Designing a minibinder against a bacterial TlpA family protein disulfide reductase

The target is a bacterial protein disulfide reductase of the TlpA family, with this sequence: MRKWIVLGLVVMSFGFLLTVRREPSSSVQIAPDFILPDMQGQATRLSQLKGKVVMLNIWTTWCPPCRKEMPTMETLHRRLKNSDFVMLAASQDIDGKSTVLPYLQEGGFTFPVVLDVNGEVGKKYGVTGYPETFIIDRQGQVVHHHIGYNDWALPVVETALRRLLDQGVWEPWDGGANRGEQTPIK

The binder starts as: MKYFEEYREEFAEVLSPEDFERVERAFERLEEDGSFERFFESLEGEDDLDDEELMERFQETAGYMFSPEFLEENPELYELLIRMRKERR

Backbone model:
């Protein structure tokens, strides 16, 4: 009788260890590829930026929260411009360059802008509004989806992006900037 | 405050399951960044704003706005958003 009790406890312990195997719960989301003209009419293809960390921002010139965050995006862009980081602002403005160029000049913004006049990228990324921002790692995987305004000039943002650049690890700061469970991209 | 939760069943009636999830995330962000607090504070002493003025005021105070395309695809959502803003005054 005691041998069966010991054998039963051992079997239950092994069964528990085999069944408590934790799988990584992260689902890999590959950033949908696209090709869009920049402000000079040159084609920018997202997949050609593999090896770099890309911050894809979906915006319009008439979106008040977009306008509010743009100066902070310029600050971040300037801090990281000599690294493998690319800020890529995809305008959803229907009138394209004629509306976007005056806005960029007036604000003194120097980060890369591409023109999505047909809303192709907005639709591919399943955005429902503005601004929406996607952090894409060196392998072309979406590691973060931020909905709404952010102060991109906060030091914690630069720290997180440099860690992603140097170590391939995204650790978002909790504190209101991102609470993110990622919503699957369509 | 949980503005989305008060109207959860109505959002579920007017949105696809996928769009419902994205709207829920948007509302969580708006609540966390103080957008609703700023909006209602901006209305103090103003009782006569029409629907368009309410939407404009929200867009000026909020950290996120739904796109015109998304609202055109979901006209019942637009009507619900207007009603929510009026009922919370």
């Amino acid at each position: 009788m005691r041998k069966w009790i010991v054998l039963g406890l051992v079997v239950m312990s092994f069964g528990f260890l085999l069944t408590v195997r934790r799988e990584p719960s992260s689902s890999v989301q590959i950033a949908p590829d696209f090709i869009l003209p920049d402000m000079q009419g040159q084609a920018t293809r997202l997949s050609q930026l593999k090896g770099k960390v890309v911050m894809l921002n979906i915006w319009t010139t008439w979106c008040p929260p977009c306008r509010k965050e743009m100066p902070t995006m310029e600050t971040l862009h300037r801090r990281l411009k000599n690294s493998d980081f690319v800020m890529l602002a995809a305008s959803q403005d229907i009138d394209g360059k004629s509306t976007v160029l005056p806005y960029l000049q007036e604000g003194g913004f120097t980060f890369p802008v591409v023109l999505d006049v047909n809303g192709e990228v907005g639709k591919k990324y399943g955005v429902t509004g503005y601004p929406e921002t996607f952090i894409i790692d060196r392998q072309g995987q979406v590691v973060h989806h931020h909905i709404g305004y952010n102060d991109w000039a906060l030091p914690v943002v630069e720290t997180a992006l440099r860690r992603l650049l140097d170590q391939g690890v995204w650790e978002p700061w909790d504190g209101g900037a991102n609470r993110g469970e990622q919503t699957p991209i369509k | 405050m949980k503005y989305f939760e008060e109207y959860r069943e109505e959002f579920a009636e007017v949105l696809s399951p996928e769009d419902f999830e994205r709207v829920e995330r948007a509302f969580e962000r708006l609540e966390e960044d103080g957008s609703f607090e700023r909006f209602f504070e901006s209305l103090e002493g103003e009782d006569d704003l029409d629907d368009e003025e309410l939407m404009e005021r929200f867009q000026e105070t909020a950290g996120y706005m739904f796109s015109p395309e998304f609202l055109e695809e979901n006209p019942e959502l637009y009507e619900l958003l207007i009603r929510m803003r009026k009922e919370r005054r």

The structures here are computer models, so read every effect on binding as a prediction rather than a measurement.

We begin with D19Y+Y64D in the binder, and computed binding goes down sharply, leaving no reliable pose. Binder D19 has no lasting target contact. Y64, though, hydrogen bonds to the target's T128, E132 and G129 backbone, and lies against Y130, I147 and G148. Aspartate probably cannot fill that space, and would bring negative charge near E132. The parent sequence, meaning our best so far, remains the starting one.

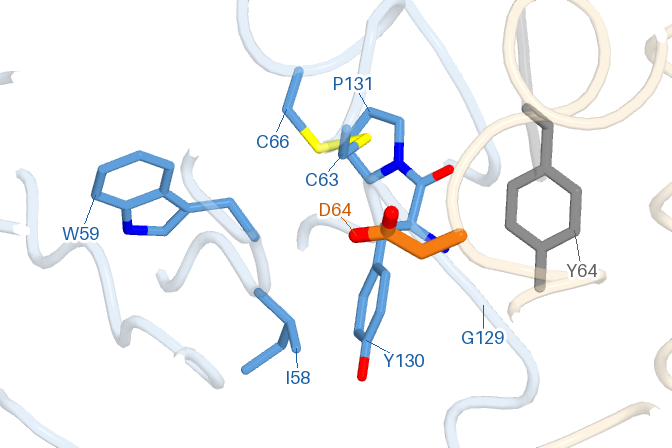
Y64D overlaid on the parent pose near target G129, Y130 and P131, with the old side chain gray, the new one orange and target residues blue. In every panel, a dashed line is a polar contact in that particular model; the description keeps to bonds found in a majority of the models.

D19E+R29H+G63L+Y64L is predicted to destabilize the complex severely, and the model cannot place the binder with confidence. In the parent, R29 touches target I147 and bonds to its backbone, while G63 pairs backbones with target Y149. Leucine may crowd that pairing, and at 64 it lacks tyrosine's hydroxyl, but we cannot separate these effects.

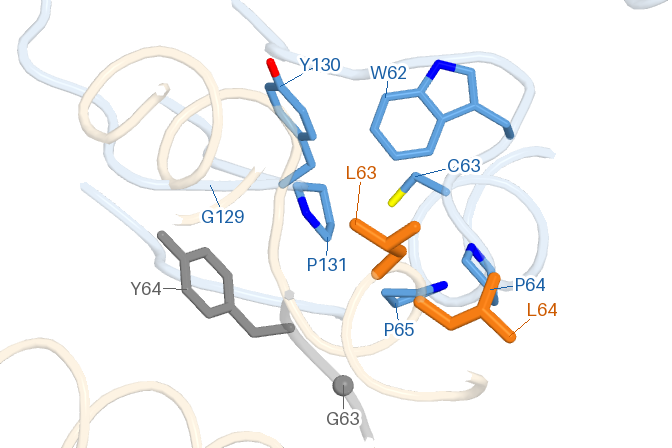
Y64L and G63L overlaid on the parent pose near target W62, C63 and Y130.

With M65Y+S67H, computed binding falls a long way, and no dependable pose emerges. The parent's M65 rests on target W62 and C63. Its backbone bonds to target Y130, and that of S67 to target T128. Bulkier rings could make it harder for this binder loop to lie close enough for those bonds.

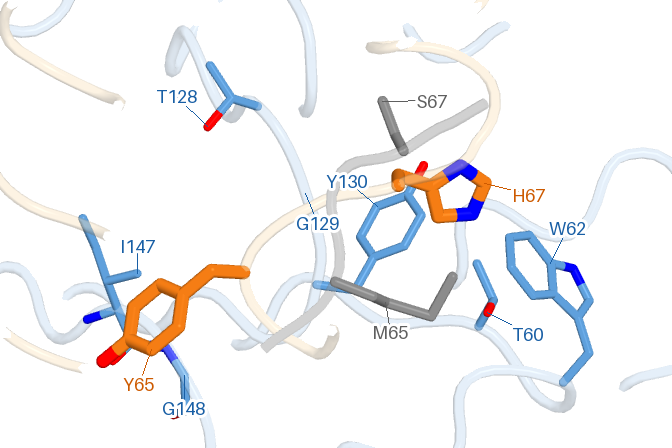
M65Y and S67H overlaid on the parent pose near target W62, T128 and Y130.

Next comes D19L+R25G+E32S+Y64R, for which computed binding goes far down and the placement is uncertain. Binder D19 and E32 have no regular target partners, but R25 hydrogen bonds to target H145, E181 and T183. Glycine removes that side chain and tends to weaken helices. Arginine at 64 could in principle pair with target E132, yet this combination shows no benefit.

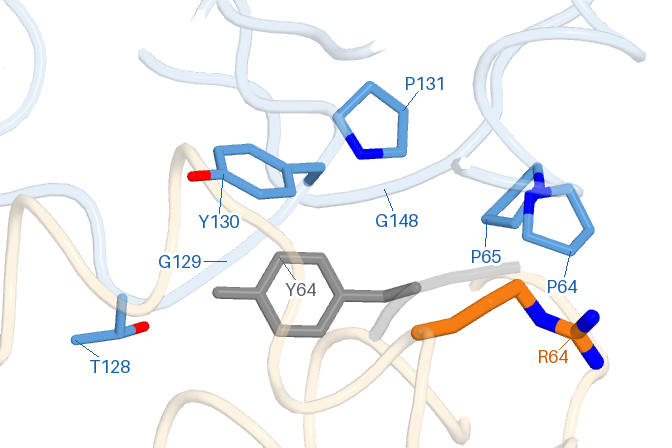
Y64R overlaid on the parent pose near target T128, G129 and Y130.

S67D+F70N is predicted to destabilize the complex greatly, with no trustworthy pose. The parent's S67 sits against target Y130, and its F70 covers target T128. A charge at such close quarters, or a polar amide replacing a hydrophobic ring, may be costly to shield from water.

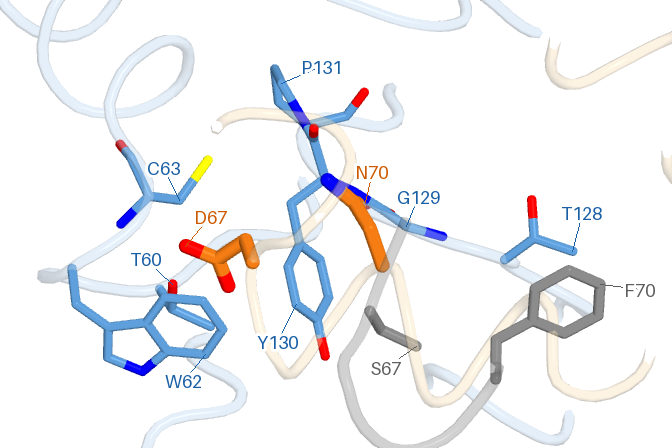
S67D and F70N overlaid on the parent pose near target T128 and Y130.

For Y64Q+M65T, computed binding again drops steeply, and the binder finds no convincing position. Glutamine can hydrogen bond, but lacks the flat ring that binder Y64 lays along target G129 and Y130. Threonine is probably too short to reach target W62 and C63 as methionine does.

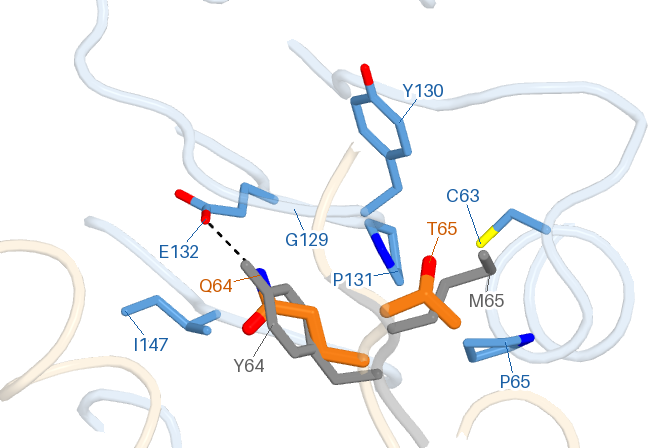
Y64Q and M65T near target C63, G129, Y130 and E132.

Now take E69R+F70L, where computed binding goes up. Binder L70 still covers target T128, and position 69 has no persistent contact before or after. The pose shifts: binder M65 gains contact with target Y130, R22 moves its hydrogen bond from the target's G126 backbone to that of K123 and leaves T128, and R25 leaves target I147. Leucine may permit a better seating, though either swap could be responsible. Both enter the parent sequence.

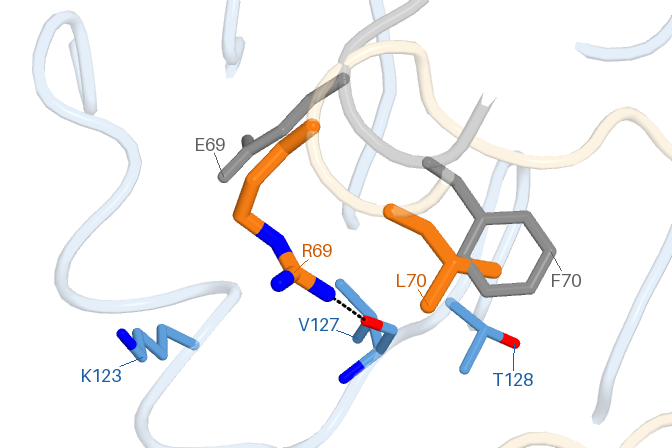
E69R and F70L near target K123, V127 and T128.

D33E+M65R+S67G+P68G is predicted to destabilize the complex heavily, leaving its geometry unresolved. Binder D33 only grazes the target, whereas M65 and P68 both lean on target W62. Arginine puts a charge on that hydrophobic patch, and the glycines probably loosen a segment that proline holds rigid.

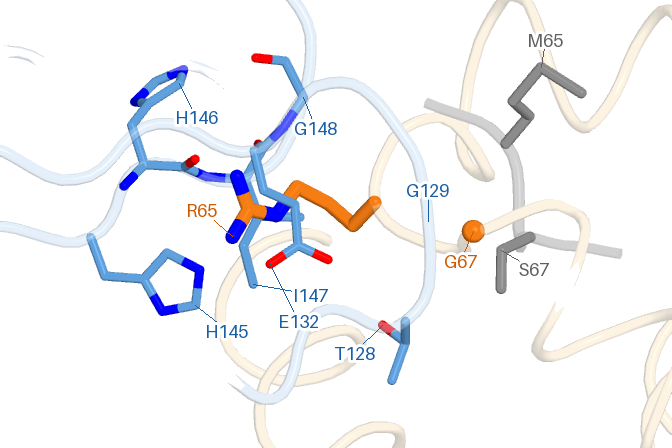
M65R and S67G overlaid on the parent pose near target T128, G129 and E132.

With R22E+M65F, computed binding goes down a great deal. Binder F65 keeps target W62 and the backbone bond to Y130, but trades packing on C63 and Y130 for P64 and P65. The pose moves, and binder F66 comes off target T128. Meanwhile E22 loses arginine's bond to the target's K123 backbone. The ring may displace the loop, and the charge reversal may add to the cost.

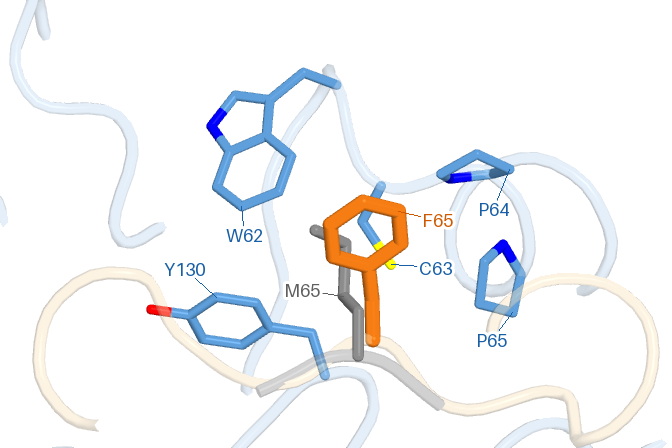
M65F near target W62, C63, P64, P65 and Y130.

R29V+Q59A is predicted to stabilize the complex. Binder V29 touches target I147 as arginine did, and position 59 still only brushes target P64 and P65. Binder R25 gains I147 and a bond to the target's H145 backbone, and R22 regains T128, while the R22 bond to K123 and M65's packing on Y130 go. A compact hydrophobic side chain plausibly suits the isoleucine, although alanine could also help by favoring its helix. We carry both swaps forward.

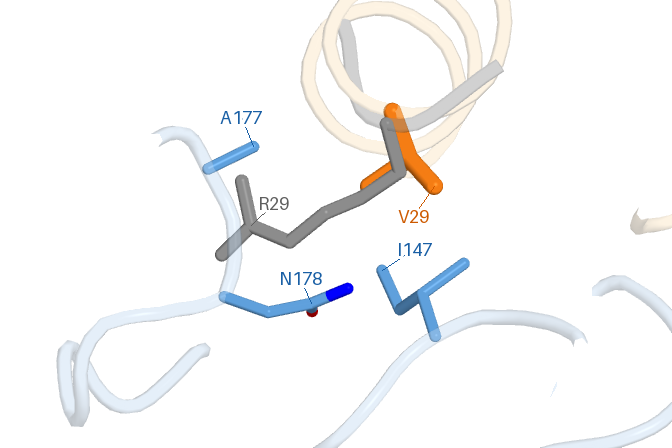
R29V near target I147, A177 and N178, with the old binder overlaid on the new pose.

Computed binding goes down markedly with E21L+R22S+E28N+A62R. In this parent's model, R22 forms a salt bridge with target E132, bonds to the Y125 and G126 backbones, and packs on G126 and T128. Serine retains only the G126 bond. The other swapped positions hardly reach the target. Binder R69 picks up target V117 and G119, but the lost reach at 22 may matter more.

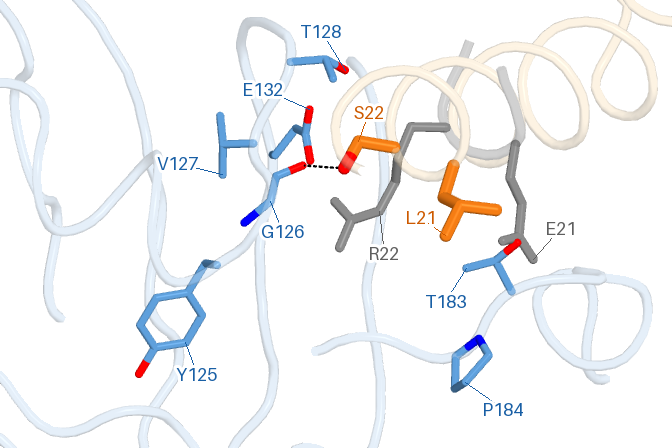
R22S and E21L near target G126, T128, E132 and T183.

For A26V+E73D+E76G+I82V, computed binding goes up. Binder A26 scarcely reaches target I147, while the larger valine settles against it. R25 gives up its contact with I147 and its bonds to target H145. Added hydrophobic contact is the likeliest explanation, since the other swaps lie away from the target, but they could act through the fold. The whole set joins the parent sequence.

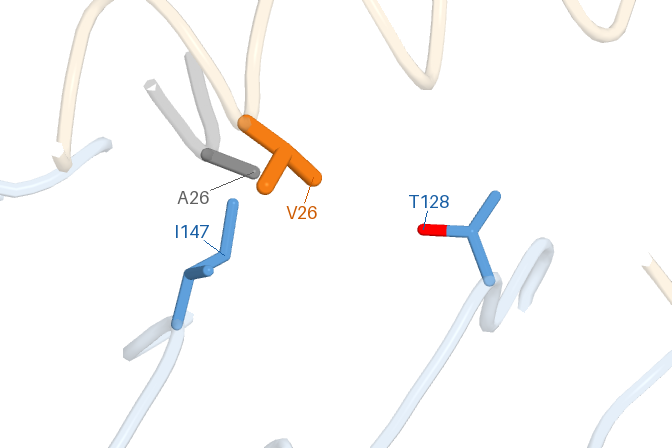
A26V near target T128 and I147.

R22Q+M65Y is predicted to destabilize the complex. Binder Q22 keeps target G126 and T128 and adds a hydrogen bond to E132. Y65 holds on to target W62 and the Y130 backbone, but exchanges C63 for P64. As with phenylalanine, the pose shifts and binder F66 leaves T128, suggesting that flexible methionine fits here better than a ring.

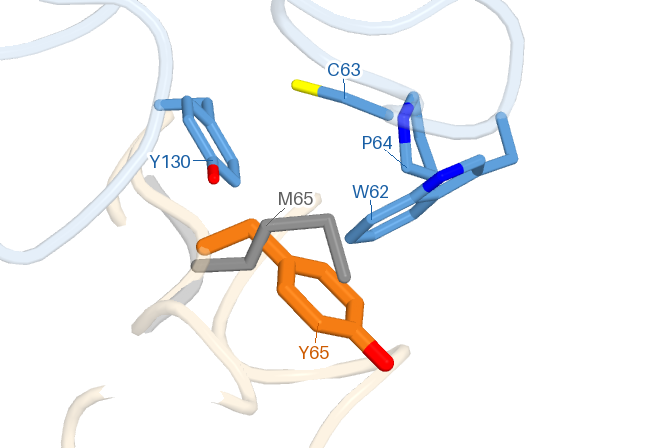
M65Y near target W62, C63, P64 and Y130.

With A59F+R69S, computed binding goes down sharply. Binder R69 now hydrogen bonds to the backbone of target N118, and serine makes no lasting contact. Phenylalanine at 59 merely skims target P65, as alanine does. The missing bond may contribute, but the contacts alone do not explain so large a drop.

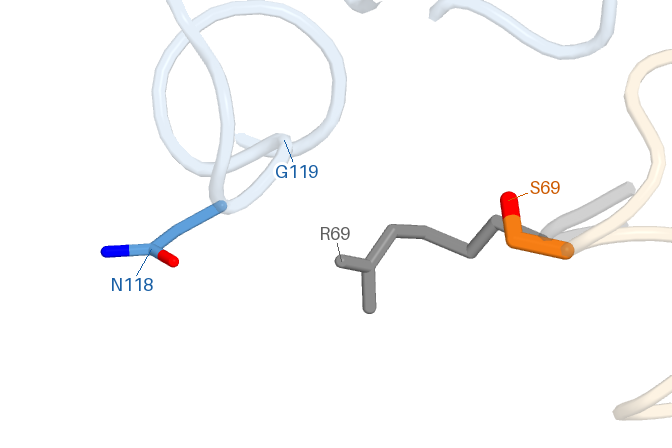
R69S near target N118 and G119.

E60F+P68I also sends computed binding down. Binder position 60 loses a marginal touch on target P64, and I68 packs on target W62 just as proline does. With so little change in contacts, we might suspect the loss of proline's rigidity at the start of its helix, or an exposed phenylalanine.

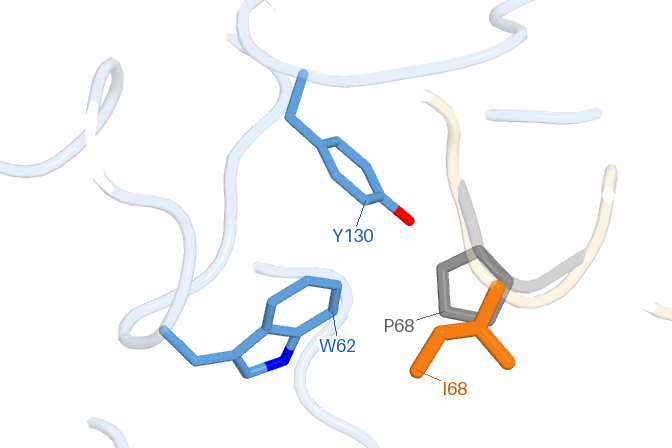
P68I near target W62 and Y130.

The pair R22M+F66Y is predicted to destabilize the complex. Binder M22 still lies on target G126 and T128, and Y66 still lies on T128, so the contacts offer no clear explanation. Losing a positive charge near target E132 could matter, as could adding a hydroxyl with no target partner.

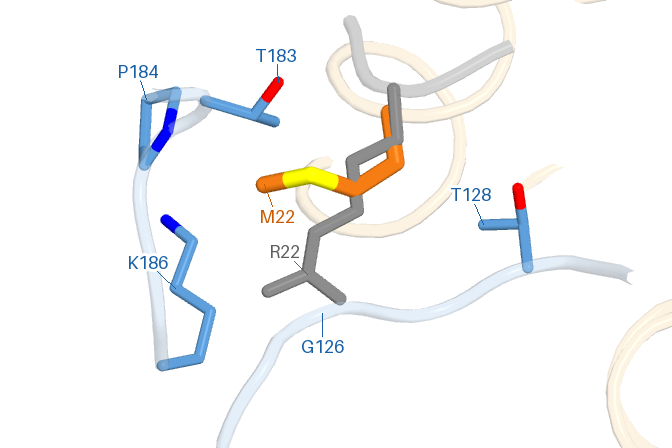
R22M near target G126 and T128.

Computed binding goes down with R22M+V26T+V29A+R69M. Binder T26 keeps target I147 and gains a hydrogen bond to T128. But M22 leaves T128, A29 loses target N178, and M69 cannot bond to the N118 backbone. The pose shifts, and binder S67 loses a hydrogen bond to the T128 backbone. These losses seem to outweigh the new bond.

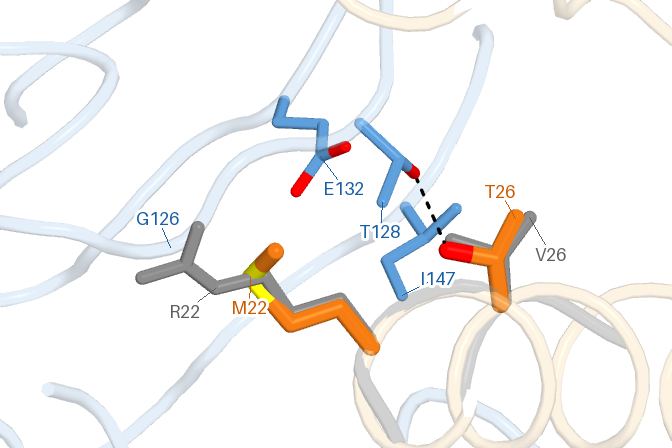
R22M and V26T near target T128, E132 and I147, with the old binder overlaid on the new pose.

Y64L+F66T is predicted to destabilize the complex drastically. The binder adopts a different pose, in which neither new residue stays in contact with the target. Gone are Y64's hydrogen bonds, its packing from target G129 across to G148, and F66's contact with T128. These aromatic side chains probably help fix where the binder sits.

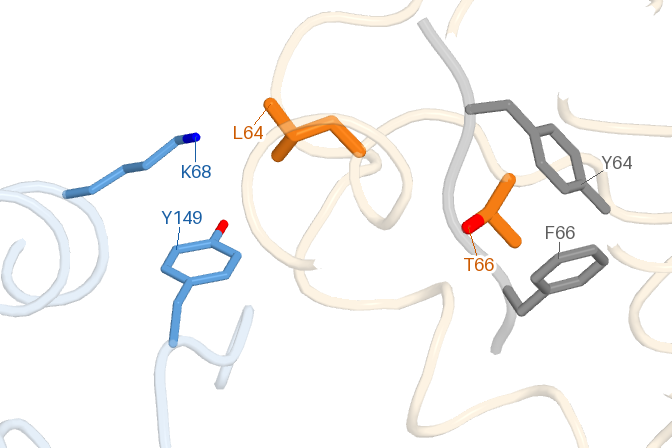
Y64L and F66T with target K68 and Y149, the old binder overlaid on the new pose.

The best design overall therefore carries A26V+R29V+Q59A+E69R+F70L+E73D+E76G+I82V. Its computed binding is far above that of the starting binder, and its interface is modeled with confidence.

Its sequence is: MKYFEEYREEFAEVLSPEDFERVERVFEVLEEDGSFERFFESLEGEDDLDDEELMERFAETAGYMFSPRLLEDNPGLYELLVRMRKERR

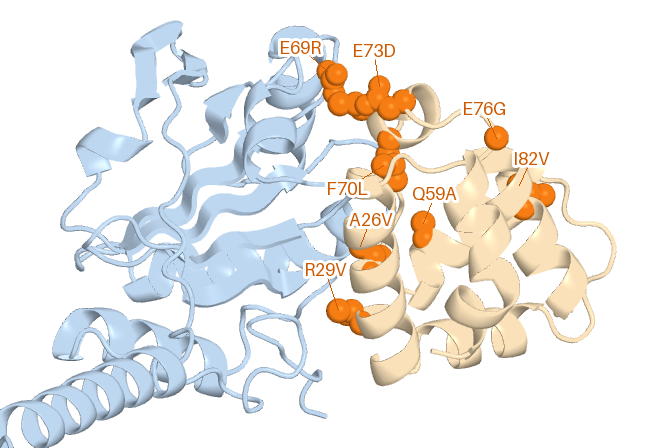
The final complex, with the target pale blue, the binder pale orange and side chains that differ from the start as orange spheres.

So what does this target want? Remember that the swaps always come in groups, so each preference is an inference. The predictions favor a binder loop, positions 63 to 67, whose backbone pairs with target Y149, Y130 and T128. At its center they favor tyrosine at 64, offering a ring for packing and hydrogen bonds to target T128 and E132. Around it, they favor glycine at 63, flexible methionine at 65 against target W62 and C63, phenylalanine at 66, a small serine at 67 and proline at 68.

Beside the loop, the models favor compact hydrophobic residues, with binder V26 and V29 on target I147 and L70 on target T128. They also favor long, positive side chains at the edges: binder R22 over target G126 and T128, R25 paired with target E181, and R69 reaching the target's N118 backbone. The things to avoid, by these predictions, are replacing Y64, putting a ring or a charge at 65, enlarging or loosening the loop's small and rigid positions, and giving up the arginines at 22 and 69.